Q: Here are the target, a DsrE/DsrF-like family protein from Halobacteria, and a 64-residue minibinder against it.

Target: MTDAAILVLAGTESPADLGRVVNALQTTREFDEEGDDVELIFDGAGTQWVGKLEDEGHDYHALYDSVSHLVSACDYCVSAYDVDDSVAESAAERVDEYEGHPSVRSLVAEGAEVVTF

Starting binder: SRPGRKLKRRIYRKLDPSEQKDFRELLRLERRIANPKAKKKASGKDKKKAKKLRKKLAKKLASQ

How does the starting design sit?

A: Its first two helices and the loop after them lie along the target. On helix 1, the binder's Arg2, Arg5, Arg9 and Arg13 form salt bridges with acidic target residues, among them Asp32, Glu39, Glu93 and Glu97, while Tyr12 meets the target's His69. On helix 2, Arg24, Arg28 and Arg31 pair with Asp65, Glu54 and Glu93, Leu27 rests against His69 and Ala91, and the backbone of Arg32 hydrogen-bonds to that of Ala88. In the loop, Asn35 touches Ala88 and Lys39 touches Asp85. Every pose and binding effect discussed here is computed; however plausible, none has been measured.

Q: Take that design as the parent. What do Arg13→Glu, on helix 1, and Arg32→Lys, on helix 2, do together?

A: The double variant is predicted to bind more weakly, so the parent stays. In the parent, Arg13 forms a salt bridge with the target's Asp32, lies against Gly35 and hydrogen-bonds to the backbone of Asp36. The model can't place the variant reliably, so its new contacts can't be read. Glu13 would bring negative charge to an acidic patch, a likely problem, but the pair doesn't show how much each edit contributes.

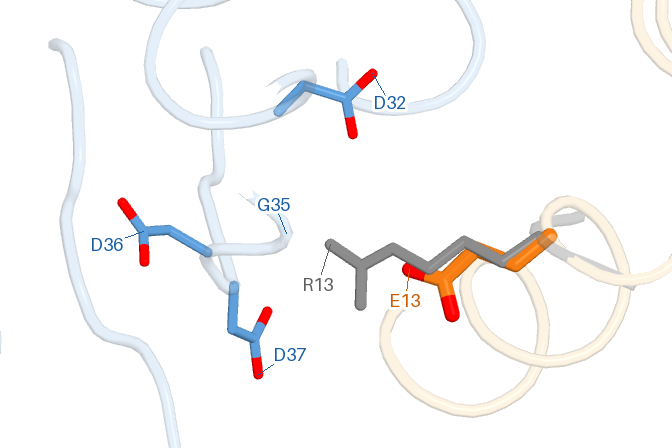
Close-up of Arg13→Glu, with the old side chain in gray, the new one in orange and the target's Asp32, Gly35, Asp36 and Asp37 in blue. Dashes in these pictures mark polar contacts in a single prediction; the text goes by what most predictions agree on, which may be fewer bonds.

Q: And Arg2→Tyr, at the start of helix 1, with Arg24→Lys on helix 2?

A: Together they are predicted to be very harmful, and the parent is kept. Arg2 has salt bridges with the target's Glu39 and Glu97, a hydrogen bond to Ser106 and contact with Leu107. Arg24 pairs with Asp65 and also bonds to its backbone. No trustworthy placement remains for the variant. Tyr2 lacks the positive charge that suits two glutamates, which may matter; Lys24 keeps its charge, but its share of the loss is unknown.

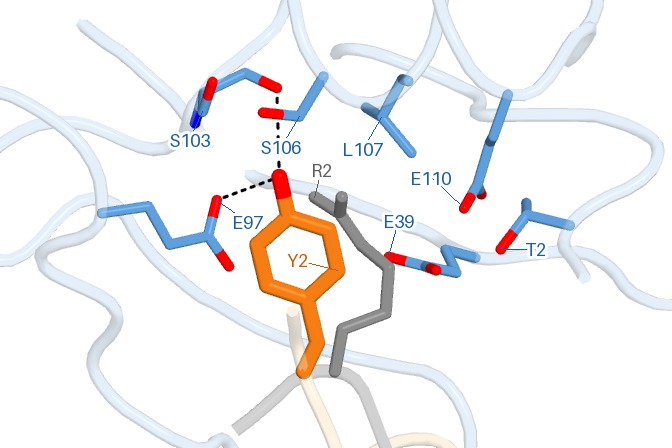
Close-up of Arg2→Tyr with the target's Thr2, Glu39, Glu97, Ser103, Ser106, Leu107 and Glu110.

Q: Next come neighbours on helix 2: Arg31→Ile and Arg32→Lys.

A: This variant is predicted to bind more tightly, and both edits enter the parent. Arg31 gives up its salt bridge with the target's Glu93 and its hydrogen bond to the backbone of Ala92. In exchange, Ile31 lies against Ala88, Ala91 and Ala92. Lys32 keeps the backbone-to-backbone bond with Ala88, while Leu27 loses its contact with Ala91. A greasy side chain plausibly suits a run of alanines better than a charged one, though the edits were not separated.

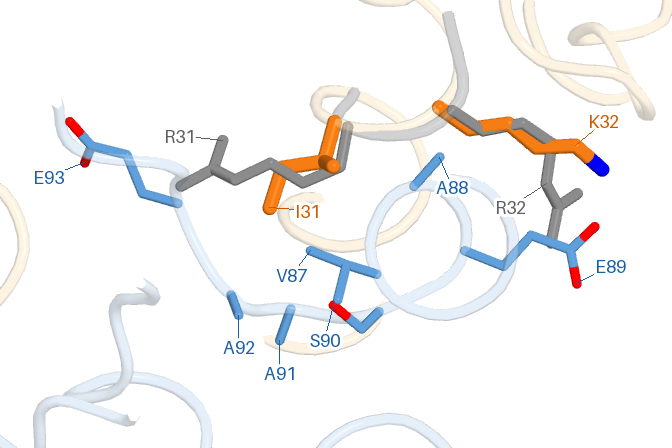
Close-up of Arg31→Ile and Arg32→Lys with the target's Val87, Ala88, Glu89, Ser90, Ala91, Ala92 and Glu93.

Q: On that new parent, what about Arg5→Leu in helix 1?

A: The modelled interface deteriorates, and the edit is dropped. Arg5 forms salt bridges with the target's Glu39, Glu93 and Glu97. Leu5 still rests against Glu93 but can't pair with any of these acids, which probably accounts for much of the loss. Nearby, the binder's Arg2 also loses its hydrogen bond to Ser106.

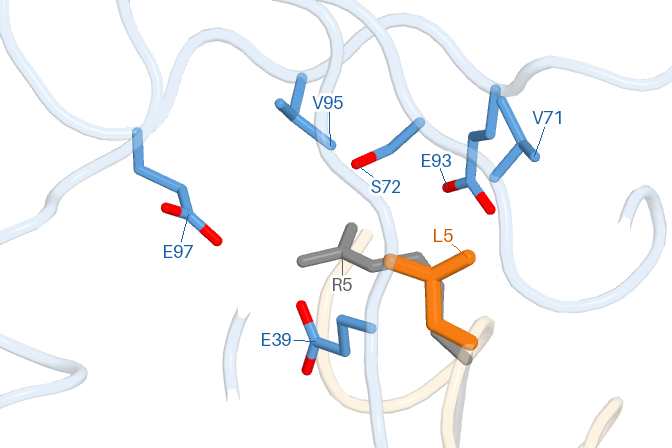
Close-up of Arg5→Leu with the target's Glu39, Val71, Ser72, Glu93, Val95 and Glu97.

Q: Now two adjacent helix 1 positions: Tyr12→Phe and Arg13→Lys.

A: The pair is predicted to be harmful, so the parent doesn't change. Phe12 keeps the contact with the target's His69 that Tyr12 has. Position 13 changes more: Arg13's salt bridge with Asp32 and its bond to the backbone of Asp36 disappear, and Lys13 makes only slight contact with Asp32 and Gly35. The contacts therefore point towards position 13, without proving it. Positive charge alone may not be enough there.

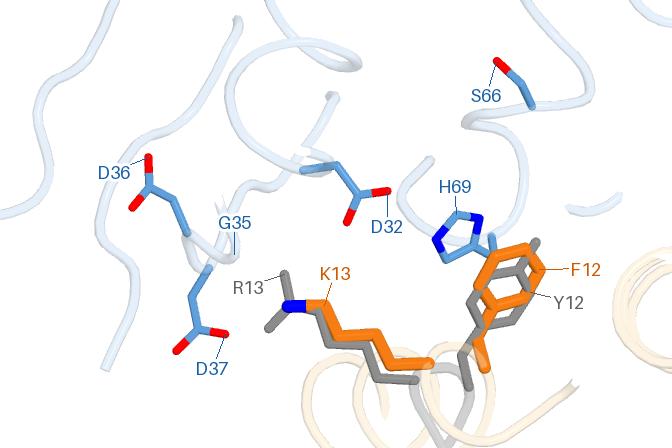
Close-up of Tyr12→Phe and Arg13→Lys with the target's Asp32, Gly35, Asp36, Asp37, Ser66 and His69.

Q: What if Arg9→Phe, on helix 1, is combined with Ile31→Met on helix 2?

A: It is predicted to bind much more weakly, and neither edit is kept. In this parent, Arg9 forms a salt bridge with the target's Asp37 and lies against Leu70, while Ile31 covers Ala88, Ala91 and Ala92. The model loses its grip on where the variant sits. Phe9 can't replace the charge pairing with Asp37, a possible cause, but the test can't divide the damage between the two positions.

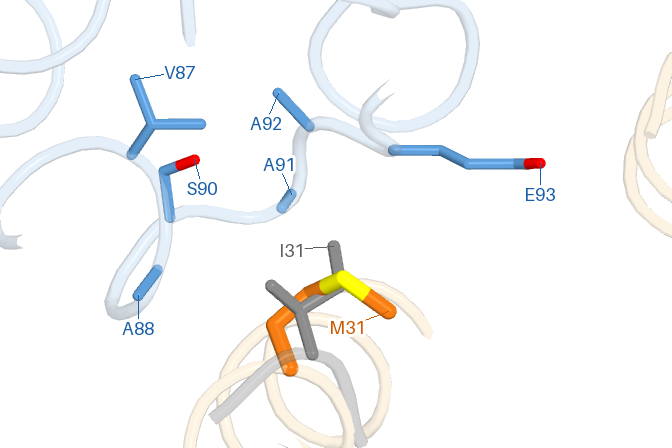
Close-up of Ile31→Met with the target's Val87, Ala88, Ser90, Ala91, Ala92 and Glu93.

Q: Arg28→Tyr, in the middle of helix 2, is tested alone. How does it fare?

A: It is predicted to be very harmful, and Arg28 stays. Arg28 bridges to two target acids, Glu54 and Asp65, and rests against Ser90 and Ala91. With Tyr28, no dependable pose is left to compare. Because this edit stands alone, the loss belongs to it. The likeliest reason is the missing positive charge between two acidic partners.

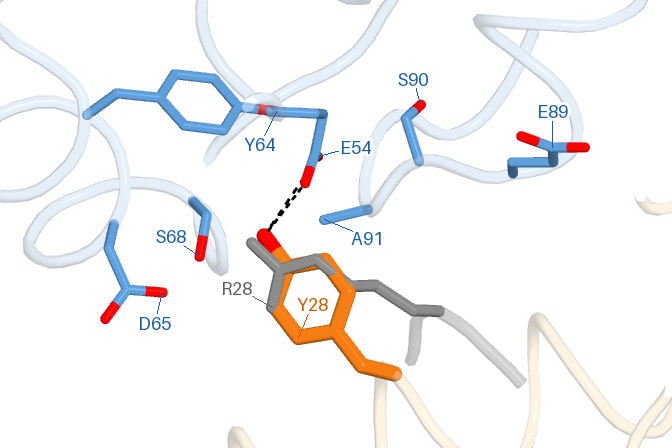
Close-up of Arg28→Tyr with the target's Glu54, Tyr64, Asp65, Ser68, Glu89, Ser90 and Ala91.

Q: Back on helix 1, what does Lys6→Phe do?

A: It is predicted to be harmless, with binding about the same, and the parent is left as it was. Lys6 touches the target's Met1 and Thr2 and forms a salt bridge with Glu110. Phe6 gives those up and lies against Asp37 instead. The swap of contacts appears to balance out, so Lys6's salt bridge looks less critical than Arg5's.

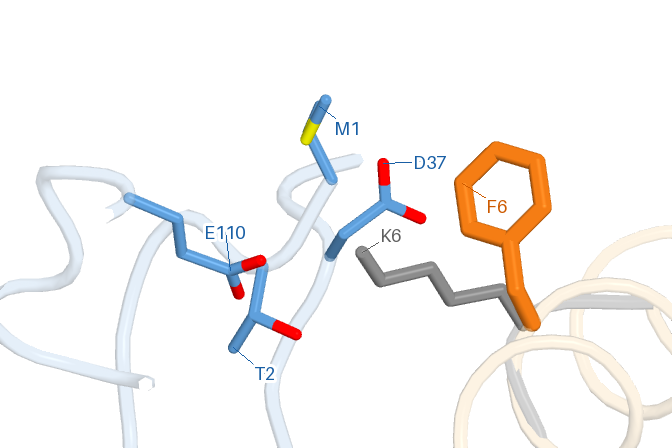
Close-up of Lys6→Phe with the target's Met1, Thr2, Asp37 and Glu110.

Q: Moving to the loop after helix 2, what about Lys40→Ile?

A: The modelled interface improves, and Ile40 joins the parent. Lys40 makes only marginal contact with the target's Glu89. Ile40 lies against both Asp85 and Glu89, and its backbone hydrogen-bonds to Asp85. Lys37 also gains a salt bridge with Asp75 and contact with Arg94, though Lys39 lets go of Asp85. The new packing by a nonpolar side chain probably helps.

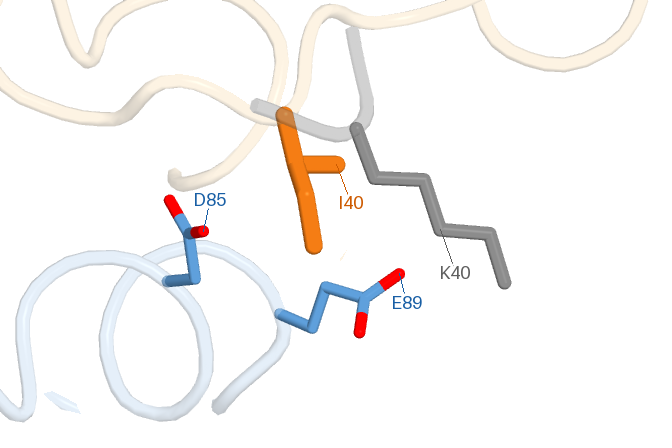
Close-up of Lys40→Ile with the target's Asp85 and Glu89.

Q: With Ile40 in place, how do Tyr12→Thr on helix 1 and Arg28→Val on helix 2 do as a pair?

A: Binding is predicted to be much weaker, and both are discarded. Tyr12 sits against the target's His69; Arg28 holds Glu54 and Asp65 through salt bridges. The variant can't be positioned with any certainty. Val28, like Tyr28 before it, has no charge to offer those acids, so it is a likely contributor. What Thr12 adds to the damage can't be told.

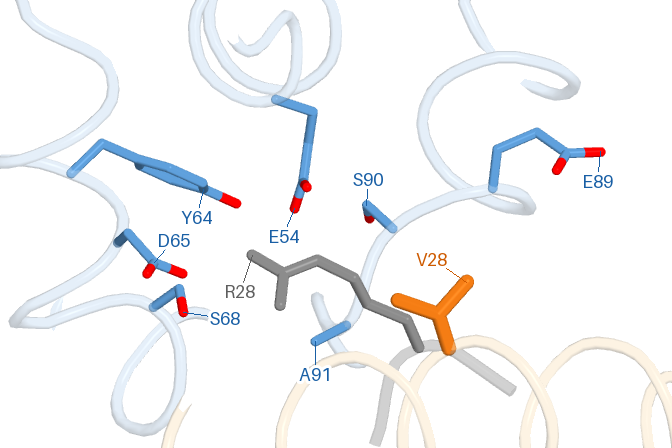
Close-up of Arg28→Val with the target's Glu54, Tyr64, Asp65, Ser68, Glu89, Ser90 and Ala91.

Q: Two loop edits next: Lys37→His and Ile40→Tyr.

A: The variant is predicted to bind more weakly, so the parent keeps Lys37 and Ile40. Lys37 pairs with the target's Asp75 and touches Arg94, a residue of like charge; His37 touches Asp84 instead. Tyr40 keeps contact with Glu89 but loses Asp85, including the backbone hydrogen bond. Arg13 gains a salt bridge with Asp37, evidently not enough to compensate. Either edit could be responsible.

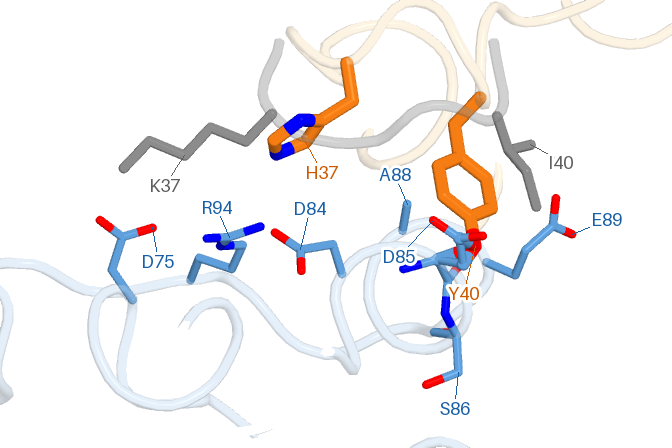
Close-up of Lys37→His and Ile40→Tyr with the target's Asp75, Asp84, Asp85, Ser86, Ala88, Glu89 and Arg94.

Q: Asn35→His sits just past helix 2. What happens there?

A: This edit is predicted to be harmful, and Asn35 remains. His35 keeps Asn35's contact with the target's Ala88 and even adds a hydrogen bond to Arg94, while the binder's Arg9 gains a salt bridge with Glu39. Against that, Lys32 loses contact with Glu89, and Ile40 loses its backbone bond to Asp85. The bulkier ring may disturb its neighbours, but these mixed contacts don't settle the matter.

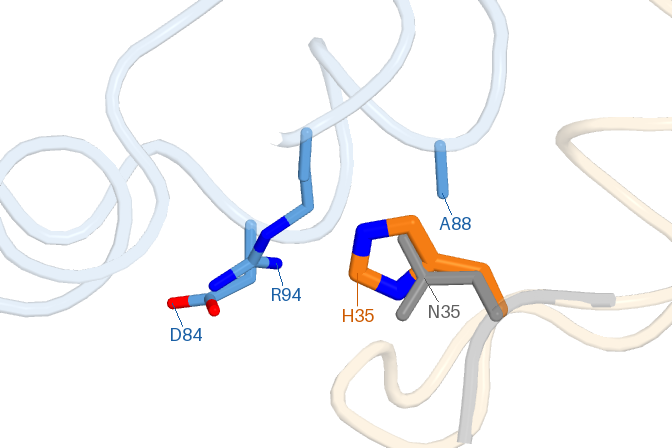
Close-up of Asn35→His with the target's Asp84, Ala88 and Arg94.

Q: Now Arg2→Leu, on helix 1, together with Ala38→His in the loop.

A: The modelled interface deteriorates, leaving the parent in place. Arg2's salt bridges with the target's Glu39 and Glu97 vanish, as do its contacts with Ser106 and Leu107; Leu2 finds no lasting partner. His38 touches Asp84 and Asp85 only lightly, much as Ala38 does. Arg5 loses its salt bridge with Glu93, while Arg9 and Arg13 gain ones with Glu39 and Asp37. The loss of charge at position 2 is the clearer suspect, though His38 isn't cleared.

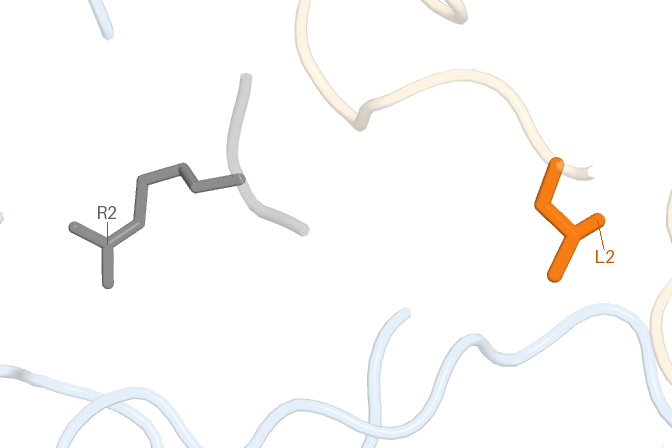
Close-up of Arg2→Leu, the old binder laid onto the new pose, with no target residue close enough to be drawn.

Q: What about Ile31→Gln on helix 2 with Lys37→Tyr in the loop?

A: Together they are predicted to weaken binding, and the parent stands. Ile31 covers the target's Ala88, Ala91, Ala92 and Glu93. Gln31 replaces that with a hydrogen bond to the backbone of Ala92. Tyr37 has only faint contact with Asp84, Asp85 and Arg94, losing Lys37's salt bridge with Asp75. Lys32 also loses its salt bridge with Glu89, and Ile40 its backbone bond to Asp85. A polar side chain probably suits the alanine surface less well, but two edits share the blame.

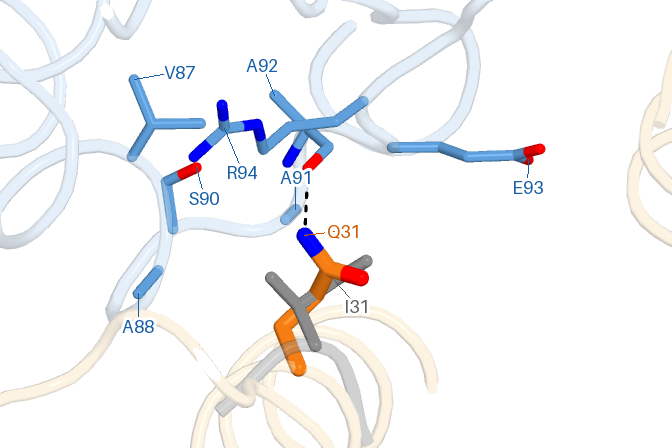
Close-up of Ile31→Gln with the target's Val87, Ala88, Ser90, Ala91, Ala92, Glu93 and Arg94.

Q: Position 37 again, this time alone: Lys37→Thr.

A: This one is predicted to be helpful, and Thr37 enters the parent. It gives up the salt bridge with the target's Asp75 and the contact with Arg94, but settles against Asp84 and Asp85 and hydrogen-bonds to Asp85. Ile31 adds contact with Ser90, Ile40 with Ala88 and Lys39 with Asp85. There are costs: Lys32 loses its salt bridge with Glu89, and Arg24 its bond to the backbone of Asp65. A small polar side chain seems to fit here.

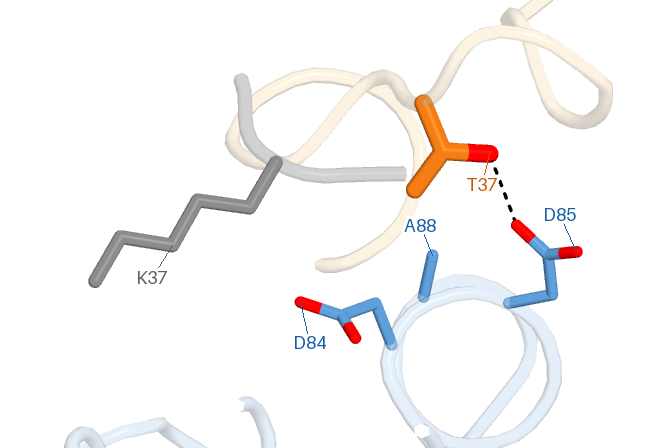
Close-up of Lys37→Thr, the old binder laid onto the new pose, with the target's Asp84, Asp85 and Ala88.

Q: With Thr37 carried forward, what do Arg5→Ala and Tyr12→Leu on helix 1 do?

A: They are predicted to be very harmful as a pair, and neither is adopted. Arg5 bridges to the target's Glu39, Glu93 and Glu97, and Tyr12 rests on His69. The model no longer gives a pose worth reading. Ala5 removes the charge, as Leu5 did in its own weaker variant, so it probably contributes. Leu12's part remains open.

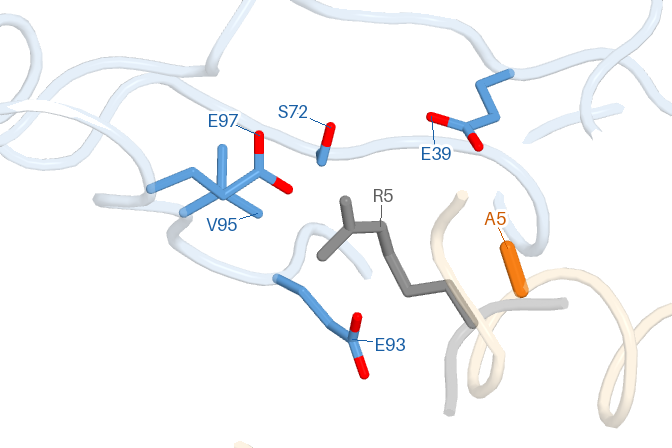
Close-up of Arg5→Ala with the target's Glu39, Ser72, Glu93, Val95 and Glu97.

Q: And Arg13→Met, with nothing else changed?

A: Binding is predicted to be far weaker, and Arg13 is retained. Met13 has little more than a brush with the target's Asp32, in place of a salt bridge, contact with Gly35 and a bond to the backbone of Asp36. Arg9 swings in to pair with Asp32 and bond to the backbone of Asp36, but gives up its own salt bridge with Asp37. An uncharged side chain can't pair with these acids, and Arg9 apparently can't do both jobs.

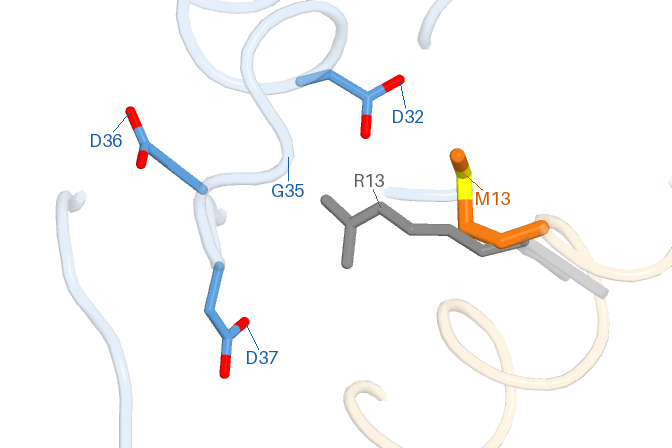
Close-up of Arg13→Met with the target's Asp32, Gly35, Asp36 and Asp37.

Q: What does Lys32→Tyr do, on helix 2?

A: It is predicted to be very harmful, so Lys32 stays. Lys32's listed contact is a hydrogen bond between its backbone and that of the target's Ala88. The variant has no reliable pose, and that contact alone doesn't explain so large a loss. Tyr is bulkier and uncharged, but which property matters is unclear.

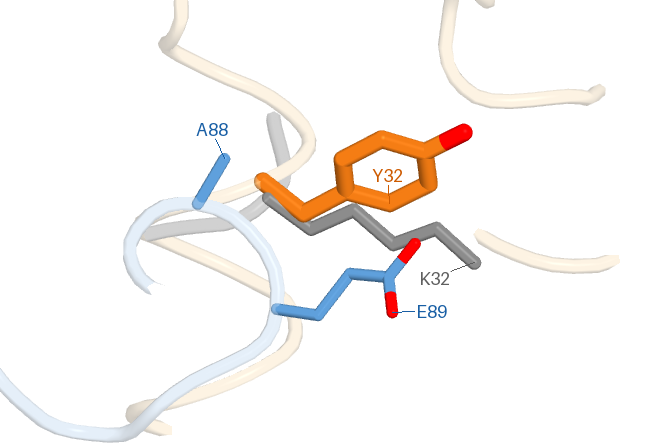
Close-up of Lys32→Tyr with the target's Ala88 and Glu89.

Q: Where does that leave the best design?

A: It is the parent carrying Arg31→Ile, Arg32→Lys, Lys40→Ile and Lys37→Thr, and it is predicted to bind far more tightly than the starting design.

Final binder: SRPGRKLKRRIYRKLDPSEQKDFRELLRLEIKIANPTAKIKASGKDKKKAKKLRKKLAKKLASQ

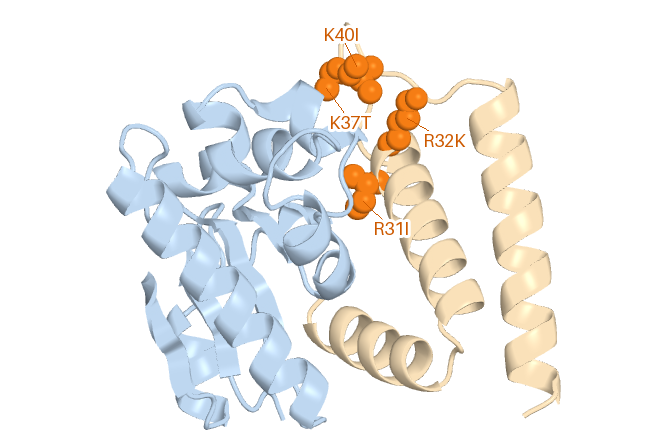
The whole final complex, with the target in pale blue, the binder in pale orange and the side chains that differ from the start as orange spheres.

Q: So what does this target want from a binder?

A: The predictions favor arginines on the helices facing its acidic residues. The firmest cases are binder positions 5, 13 and 28, where a single uncharged replacement is predicted to weaken binding, severely at 13 and 28. Arginine also looks worth keeping at 2, 9 and 24, but those positions were only changed alongside others. At 13, even lysine came out worse, though paired with Tyr12→Phe.

Charge isn't the answer everywhere. Position 31 faces the target's alanines, and isoleucine looks best there; methionine and glutamine both appeared in weaker variants, each with a second edit. At 40, isoleucine is favored over lysine, while tyrosine did worse in a pair. At 37, threonine beats lysine, and histidine and tyrosine showed no benefit in their pairs.

Lysine is acceptable at 32 beside Ile31, but tyrosine there should be avoided. Asparagine is preferred to histidine at 35. Position 6 seems tolerant, since phenylalanine changes little. Tyr12 is a sensible default against the target's His69, though its importance was never isolated. Above all, the predictions advise against trading the helix arginines for uncharged side chains, and favor placing nonpolar ones where the target offers alanines or where a lysine has little to hold.